Student: A phenylalanine on the target sits where a loop and a helix of this 70-residue minibinder come together. The target is the restriction endonuclease type II EcoRII C-terminal domain-containing protein from Alteromonas lipolytica.

Its sequence is: MSSSGNNFFDDFKSYLPTNEQLCRSSAERVIGEHKKDYVMSNFSELLEEMQEEIYKSYLKEQEVSGQKVIDEQIDKFGKINFSDVDKFLMSIFQSRKSRAGKAFEFIIRELFIRAGVPFSEQITVDGAKPDFVMPSAEYFEERPLDCMLFTAKRTLRERWRQVVTEANKSYSYFLATLDEKVTESQLKQAATHKLYIVVPAQIKESNPVYSSSYNVLSFEQFFEIHLKPALNRWAS

The binder starts as: MFKEENFKGLTDEELKILIEKIKRVAKQVDPDDGWNLKKEFKEIIDKIAENLIKALPDKKEEIVKELKNL

Co-folded model of the target and the binder:
Amino acid sequence: MSSSGNNFFDDFKSYLPTNEQLCRSSAERVIGEHKKDYVMSNFSELLEEMQEEIYKSYLKEQEVSGQKVIDEQIDKFGKINFSDVDKFLMSIFQSRKSRAGKAFEFIIRELFIRAGVPFSEQITVDGAKPDFVMPSAEYFEERPLDCMLFTAKRTLRERWRQVVTEANKSYSYFLATLDEKVTESQLKQAATHKLYIVVPAQIKESNPVYSSSYNVLSFEQFFEIHLKPALNRWAS
Amino acid sequence: MFKEENFKGLTDEELKILIEKIKRVAKQVDPDDGWNLKKEFKEIIDKIAENLIKALPDKKEEIVKELKNL
């Protein structure tokens, strides 16, 4: 039986708010009362602001939760067990690593909700699970080829082959990312699978390969070229 | 977290253990992605070092030598 309290540092992660909770509170501060059209037109800037805000909020919660673990150990044992500090620091790093990619996905989800983008989640399409099926699961059952499939992956590096394999040439497929190092060869490969890459406007504008590739869209271009026409179709 | 008062009563042996544990973690930090960037880890360690120095001012030279260049 461990009477040392070594497991107190293992509890750190359980004291943190969820990414969803942090994302929602960050959205209130960043988006506030802005309406759907504003969110759509400024999506790339709001995404960047949301990433900053959720990270800043995470750091505050990390400090609060970490101090809670420390205080509990002191209350129970009278002192900190400094021989287990490495486990505690590794818990912080594991939490940060696991949250960074998930945070990106949650931010896009929240911004889509605030922009009025219709979607369903958790829909299996030909053996894959895109993050969002637009406009809905019900519409997908009736007119699957008129839906848009959208996935968010913060970085693509070692995941590129999986991403291209999951793209289905029969569907309109979109992948949002912050990755700035997708090569011209990779973008040409994505094009053969009818895969669009969606990035913040700032990334597209600053990257000559992305700027010159027809299948790389800013979020704002995704809305104007693909989503808004689809909203009109889906409403009929 | 690891405020100055949390280090009250820290012995010389406990300080050595703490420094060694921090150094071990520093070697495992993933520099490539996420919120675990090397820069972000350094900020955590610098804050711990700062509070250690406040709690143990007679150990300042050792703490700076061991923790400020990770």

Tutor: That is target Phe82. Every structure and outcome we discuss is computed, not measured. Each round makes replacements in the best binder so far, the parent.

Student: Is Leu10Phe, in the opening loop, worth pursuing?

Tutor: Not for binding, which is predicted to be about unchanged, so the parent stays. Both side chains rest against target Phe82, and an aromatic ring apparently adds little to the contact leucine makes.

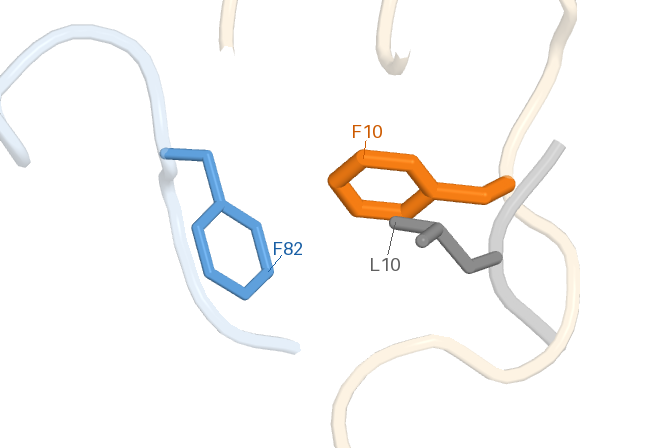
Leu10Phe beside target Phe82, with the old side chain gray, the new one orange and the target blue. Dashes in these pictures mark polar contacts in a single prediction; the description keeps to bonds found in a majority of the models.

Student: Is Lys21Gln/Leu37Asp, in the first and second helices respectively, a gain or a loss?

Tutor: A predicted gain, and it becomes the parent. Lys21 forms a salt bridge with target Asp86 and a hydrogen bond to the Ser83 backbone. Gln21 hydrogen-bonds to Asp86 and to the target backbone at Phe82, Ser83, Val85 and Asp86, as suits an amide that both donates and accepts. Neither residue at 37 makes steady contact, but the two replacements cannot be credited separately.

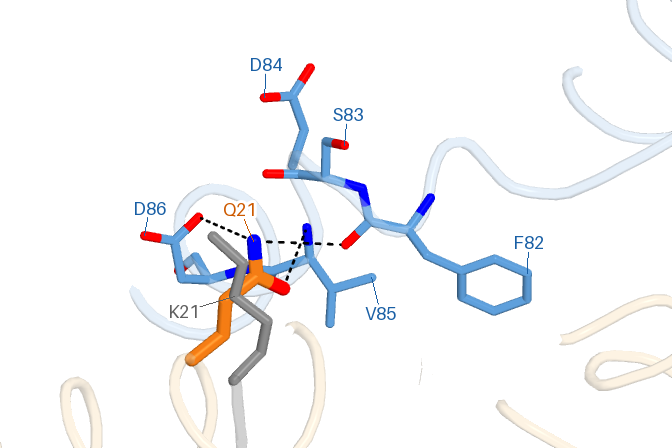
Lys21Gln with target residues Phe82 through Asp86.

Student: Would Phe7Lys, in the opening loop, make a stronger or weaker candidate?

Tutor: Far weaker, by prediction. Phe7 lies against target Phe82, whereas the lysine variant cannot be placed reliably. A charged side chain probably suits this nonpolar patch poorly.

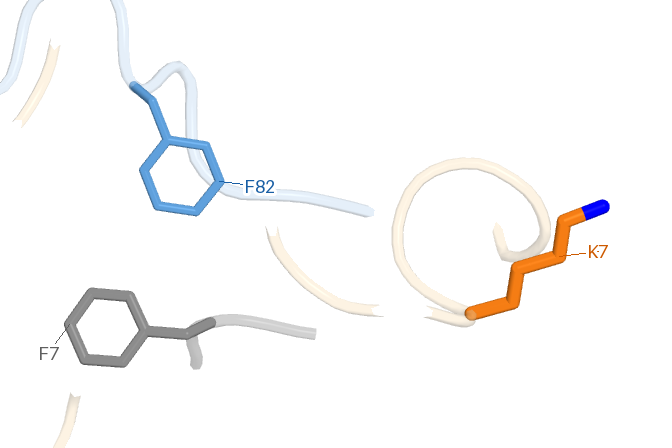
Phe7Lys laid onto the parent's pose, beside target Phe82.

Student: Is Glu14Ser/Leu18Gln, in the first helix, worth pursuing?

Tutor: No, predicted binding is far worse, with no dependable docking. In the parent, Glu14 pairs with target Lys79 and touches Phe82, while Leu18 meets target Val85. Losing the charge, the hydrophobic contact or both could be responsible.

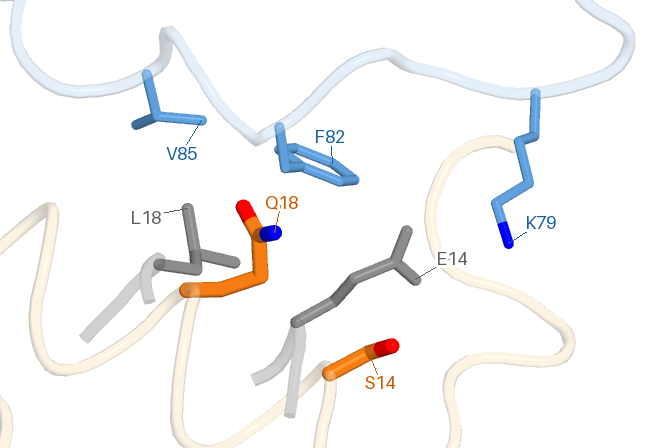
Glu14Ser/Leu18Gln with target Lys79, Phe82 and Val85.

Student: Do you see Gln21Ala as a gain or a loss?

Tutor: A wash in the predictions, so glutamine stays. Alanine gives up the hydrogen bonds and simply touches target Asp86, while binder Leu18 regains contact with target Phe82. Those bonds therefore seem dispensable, and the earlier gain may owe more to removing lysine or introducing Asp37.

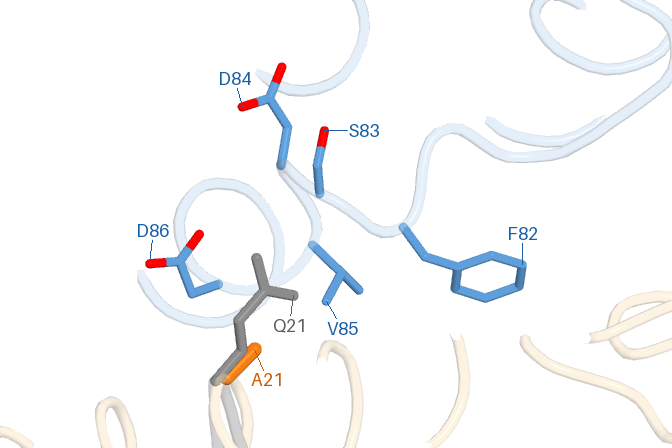
Gln21Ala with target residues Phe82 through Asp86.

Student: Is Val29Arg/Glu40Met, in the middle loop and second helix, stronger or weaker?

Tutor: Weaker, as modelled. Arg29 loses valine's contact with target Phe93 and finds no steady partner. Met40 touches target Tyr55 and Arg96 but lacks glutamate's hydrogen bond and salt bridge to them. Either loss may matter, despite a new salt bridge from binder Asp30 to target Lys97.

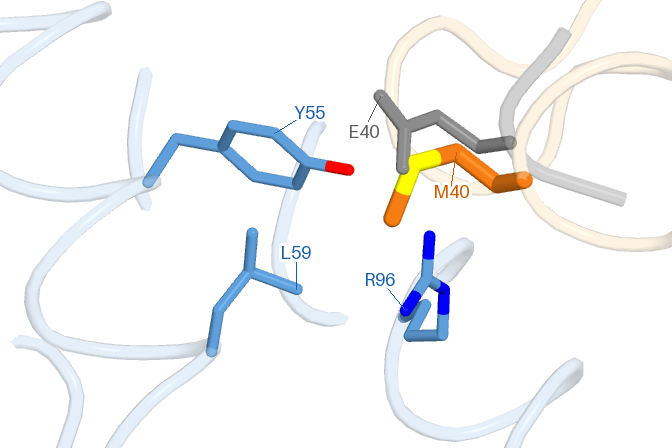
Glu40Met with target Tyr55, Leu59 and Arg96.

Student: Does Glu14Tyr deserve pursuing?

Tutor: No, it is expected to bind worse. Tyrosine keeps neither the salt bridge to target Lys79 nor the contact with Phe82. That suggests the acid is useful here in its own right.

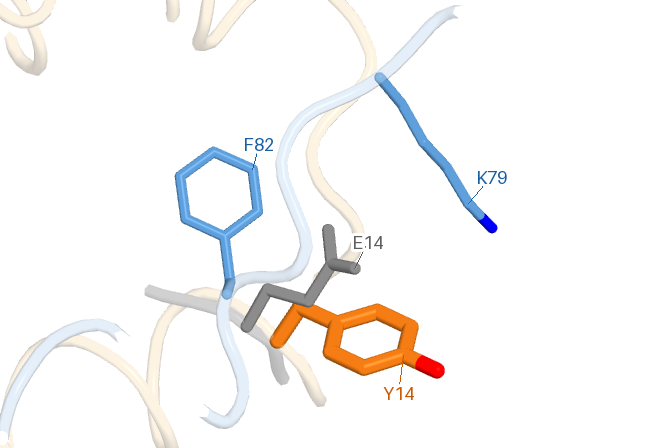
Glu14Tyr with target Lys79 and Phe82.

Student: Gain or loss for Lys3Gln/Trp35Met, in the opening and middle loops?

Tutor: A computed loss. Trp35 spreads across target Tyr55, Tyr58, Arg96, Arg99, Ala100 and Ala103, while methionine only grazes Arg96. Gln3 also loosens lysine's contact with target Gln67. The missing broad ring is a plausible cause, though the pair leaves that unproven.

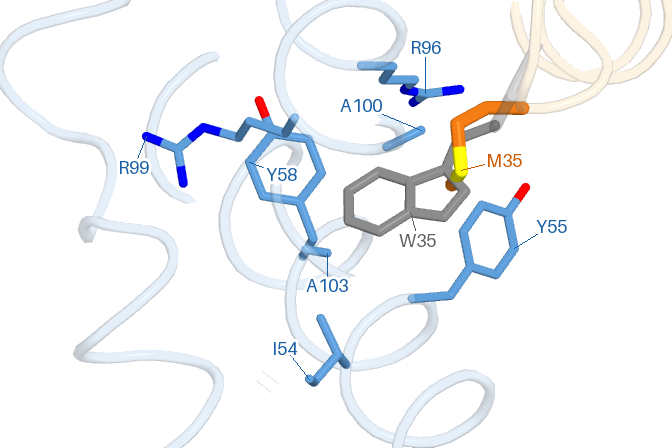
Trp35Met with target residues including Tyr55, Tyr58, Arg96 and Arg99.

Student: Would Leu10Met/Asp30Glu, in those same loops, be stronger or weaker?

Tutor: Stronger, the predictions suggest, and it is the new parent. Met10 touches target Phe82 as leucine does, and neither acid at 30 has a steady partner. Elsewhere, binder Leu18 reaches target Phe82, binder Asp37 meets target Phe93, and binder Trp35 adds a backbone hydrogen bond to target Tyr55. Other contacts disappear, so no clear explanation emerges.

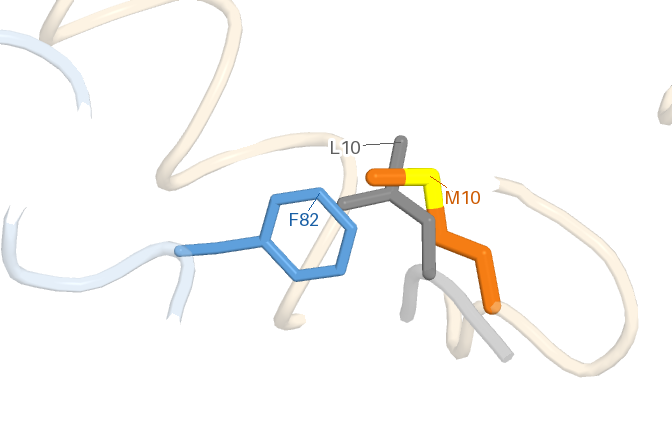
Leu10Met beside target Phe82.

Student: Is Phe41Tyr, in the second helix, worth taking further?

Tutor: Not for predicted binding, which is about level, so Phe41 stays. Either ring lies against target Phe93, and the added hydroxyl seems merely tolerated.

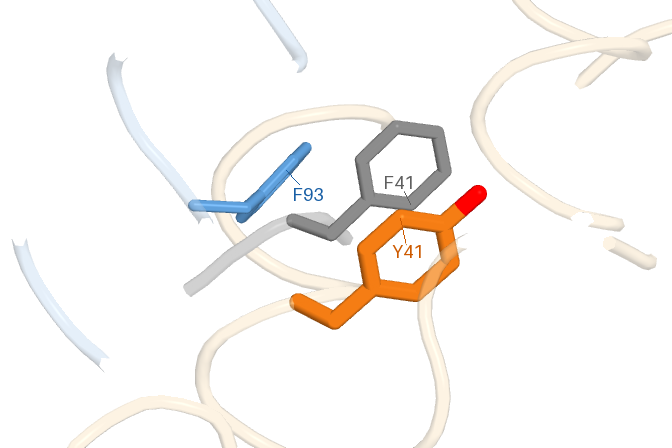
Phe41Tyr beside target Phe93.

Student: In your view, is Phe7Asp a gain or a loss?

Tutor: A large predicted loss. The ring that meets target Phe82 is gone, and the binder has no convincing placement. Since both charges fail here, the likely need is for a substantial nonpolar side chain.

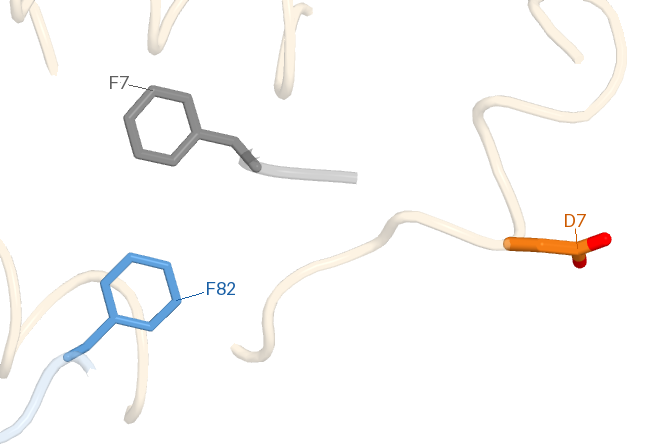
Phe7Asp laid onto the parent's pose, beside target Phe82.

Student: Is Gln21Leu/Glu40Asp a stronger or weaker candidate?

Tutor: Much weaker, as computed. Leu21 still touches target Ser83 and Asp86, without glutamine's hydrogen bonds. The shorter Asp40 loses target Gln62 and Phe93, though it hydrogen-bonds to Tyr55 and forms a salt bridge with Arg96. Since alanine is tolerated at 21, missing hydrogen bonds there are an unlikely explanation. Leucine's greasy bulk or aspartate's short reach may be the trouble.

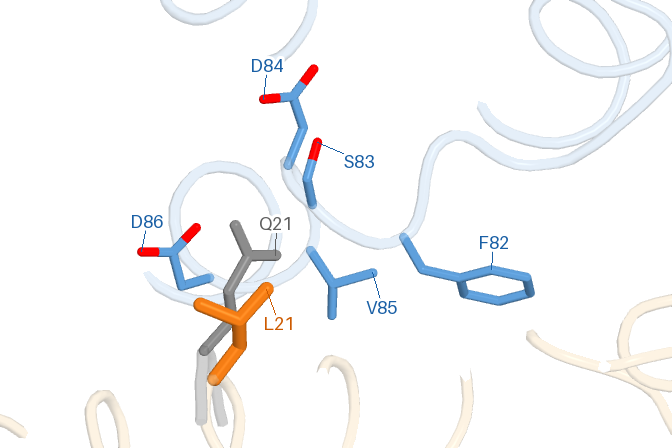
Gln21Leu with target residues Phe82 through Asp86.

Student: Is Met1Arg, at the binder's tip, worth pursuing?

Tutor: Not for binding, which is modelled as much the same, so the parent stands. Methionine lies along target Glu63, Gly66, Gln67, Ile70, Phe88 and Ile92. Arginine gives up most of that packing but forms a salt bridge with Glu63, which may compensate.

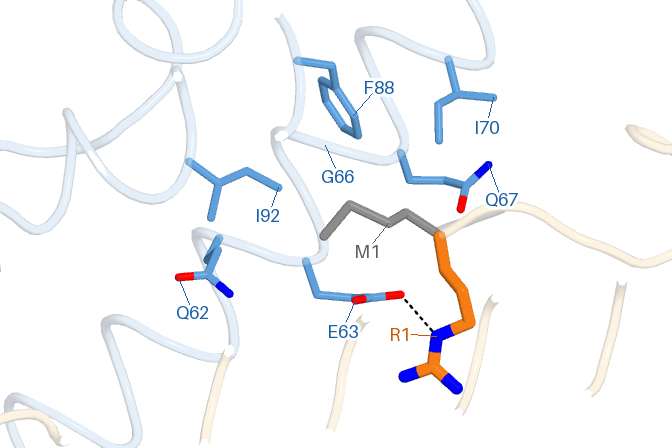
Met1Arg with target residues including Glu63, Gln67, Ile70 and Phe88.

Student: Does Met1Gln/Asn36Arg, at the tip and in the middle loop, gain or lose?

Tutor: It loses heavily in the predictions, leaving no trustworthy arrangement to inspect. Glutamine offers neither methionine's hydrophobicity nor a charge for target Glu63. Asn36 only brushes target Arg96, and an arginine there might be repelled. Either could be at fault.

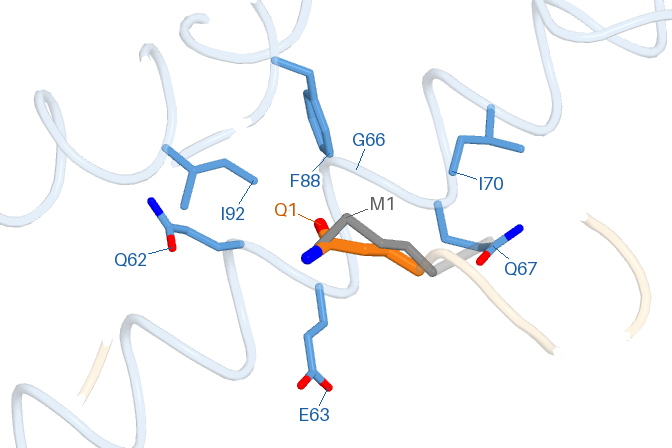
Met1Gln with target residues including Glu63, Gln67, Ile70 and Phe88.

Student: Stronger or weaker with Phe2Trp/Asn36Gln, both in loops?

Tutor: Far weaker is the prediction. Trp2 meets the same target residues as phenylalanine: Ile70, Ile80, Val85 and Phe88. Gln36 reaches target Phe93 and Lys97, while binder Asp37 loses its contact with Phe93. Crowding at either position is possible, but the contacts don't explain so large a drop.

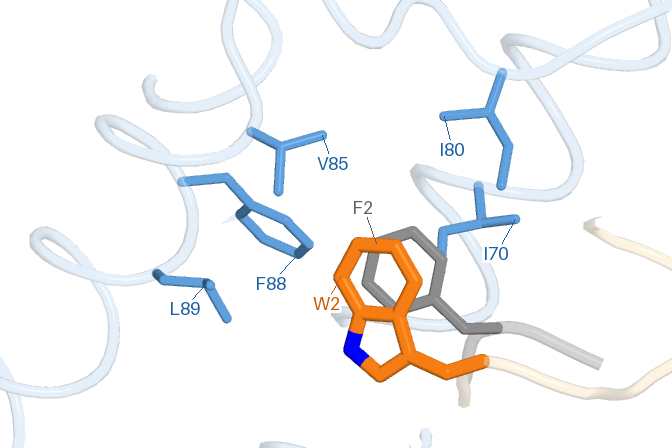
Phe2Trp with target Ile70, Ile80, Val85, Phe88 and Leu89.

Student: Is Glu40Arg worth following up?

Tutor: No, it is predicted to bind worse. Glutamate hydrogen-bonds to target Gln62 and lies against Phe93 and Arg96, whereas arginine touches only Leu59. A positive charge is probably unwelcome so near target Arg96.

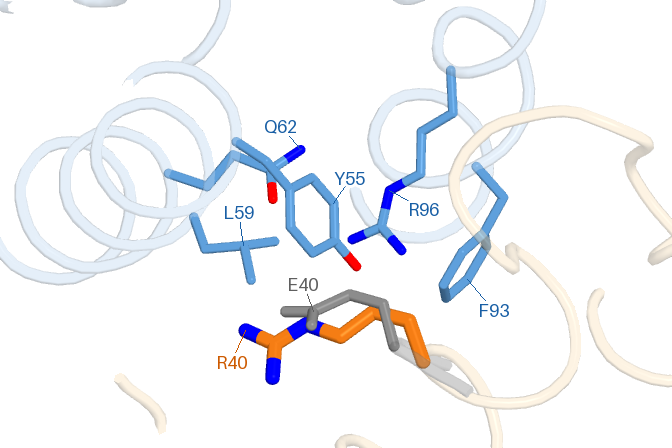
Glu40Arg with target Tyr55, Leu59, Gln62, Phe93 and Arg96.

Student: Would you call Asp37Ile a gain or a loss?

Tutor: A loss, as modelled. Isoleucine touches target Phe93, Arg96 and Lys97, but cannot make the salt bridge that Asp37 now forms with Arg96. Binder Glu40 also loses target Gln62 and Phe93. Matching the charge seems more useful here than adding nonpolar surface.

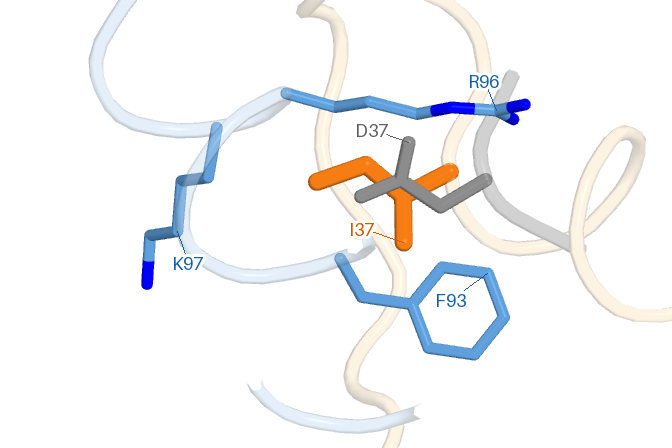
Asp37Ile with target Phe93, Arg96 and Lys97.

Student: Would Val29Ile be a stronger or weaker candidate?

Tutor: Stronger, by prediction, and it becomes the parent. Both branched side chains rest on target Phe93. Isoleucine gains no new partner, but its extra carbon may fill the space beside the ring better.

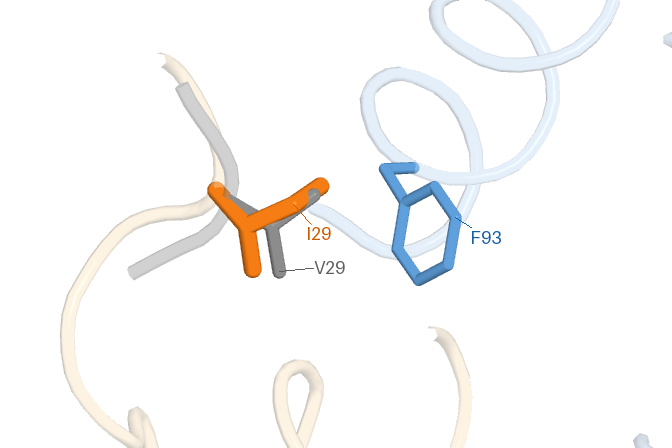
Val29Ile beside target Phe93.

Student: Which design is best overall, and what does this target want?

Tutor: The best carries Leu10Met/Lys21Gln/Val29Ile/Asp30Glu/Leu37Asp. It is predicted to bind far better than the start, with a confidently modelled interface in which binder Glu30 pairs with target Lys97.

Its sequence is: MFKEENFKGMTDEELKILIEQIKRVAKQIEPDDGWNDKKEFKEIIDKIAENLIKALPDKKEEIVKELKNL

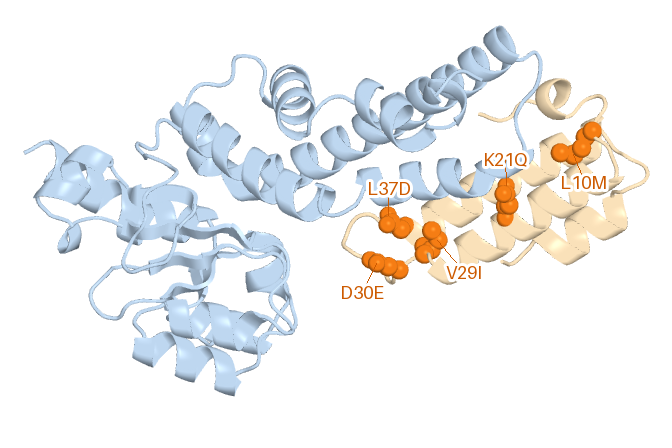
The final complex, with the target pale blue, the binder pale orange and side chains that differ from the start as orange spheres.

Tutor: The predictions favor nonpolar cover for two target phenylalanines. Phe82 is served by binder Phe7, Met10 and Leu18, and Phe93 by binder Ile29, Ile44 and an aromatic ring at 41. They also favor acids facing the target's positive charges: Glu14 by Lys79, and Asp37 and Glu40 by Arg96.

Binder Phe2 and Trp35 look worth keeping, though the evidence comes from paired replacements. Position 21 accepts glutamine or alanine, and position 1 methionine or arginine. The predictions argue against a charge at 7, tyrosine at 14, isoleucine at 37 and arginine at 40.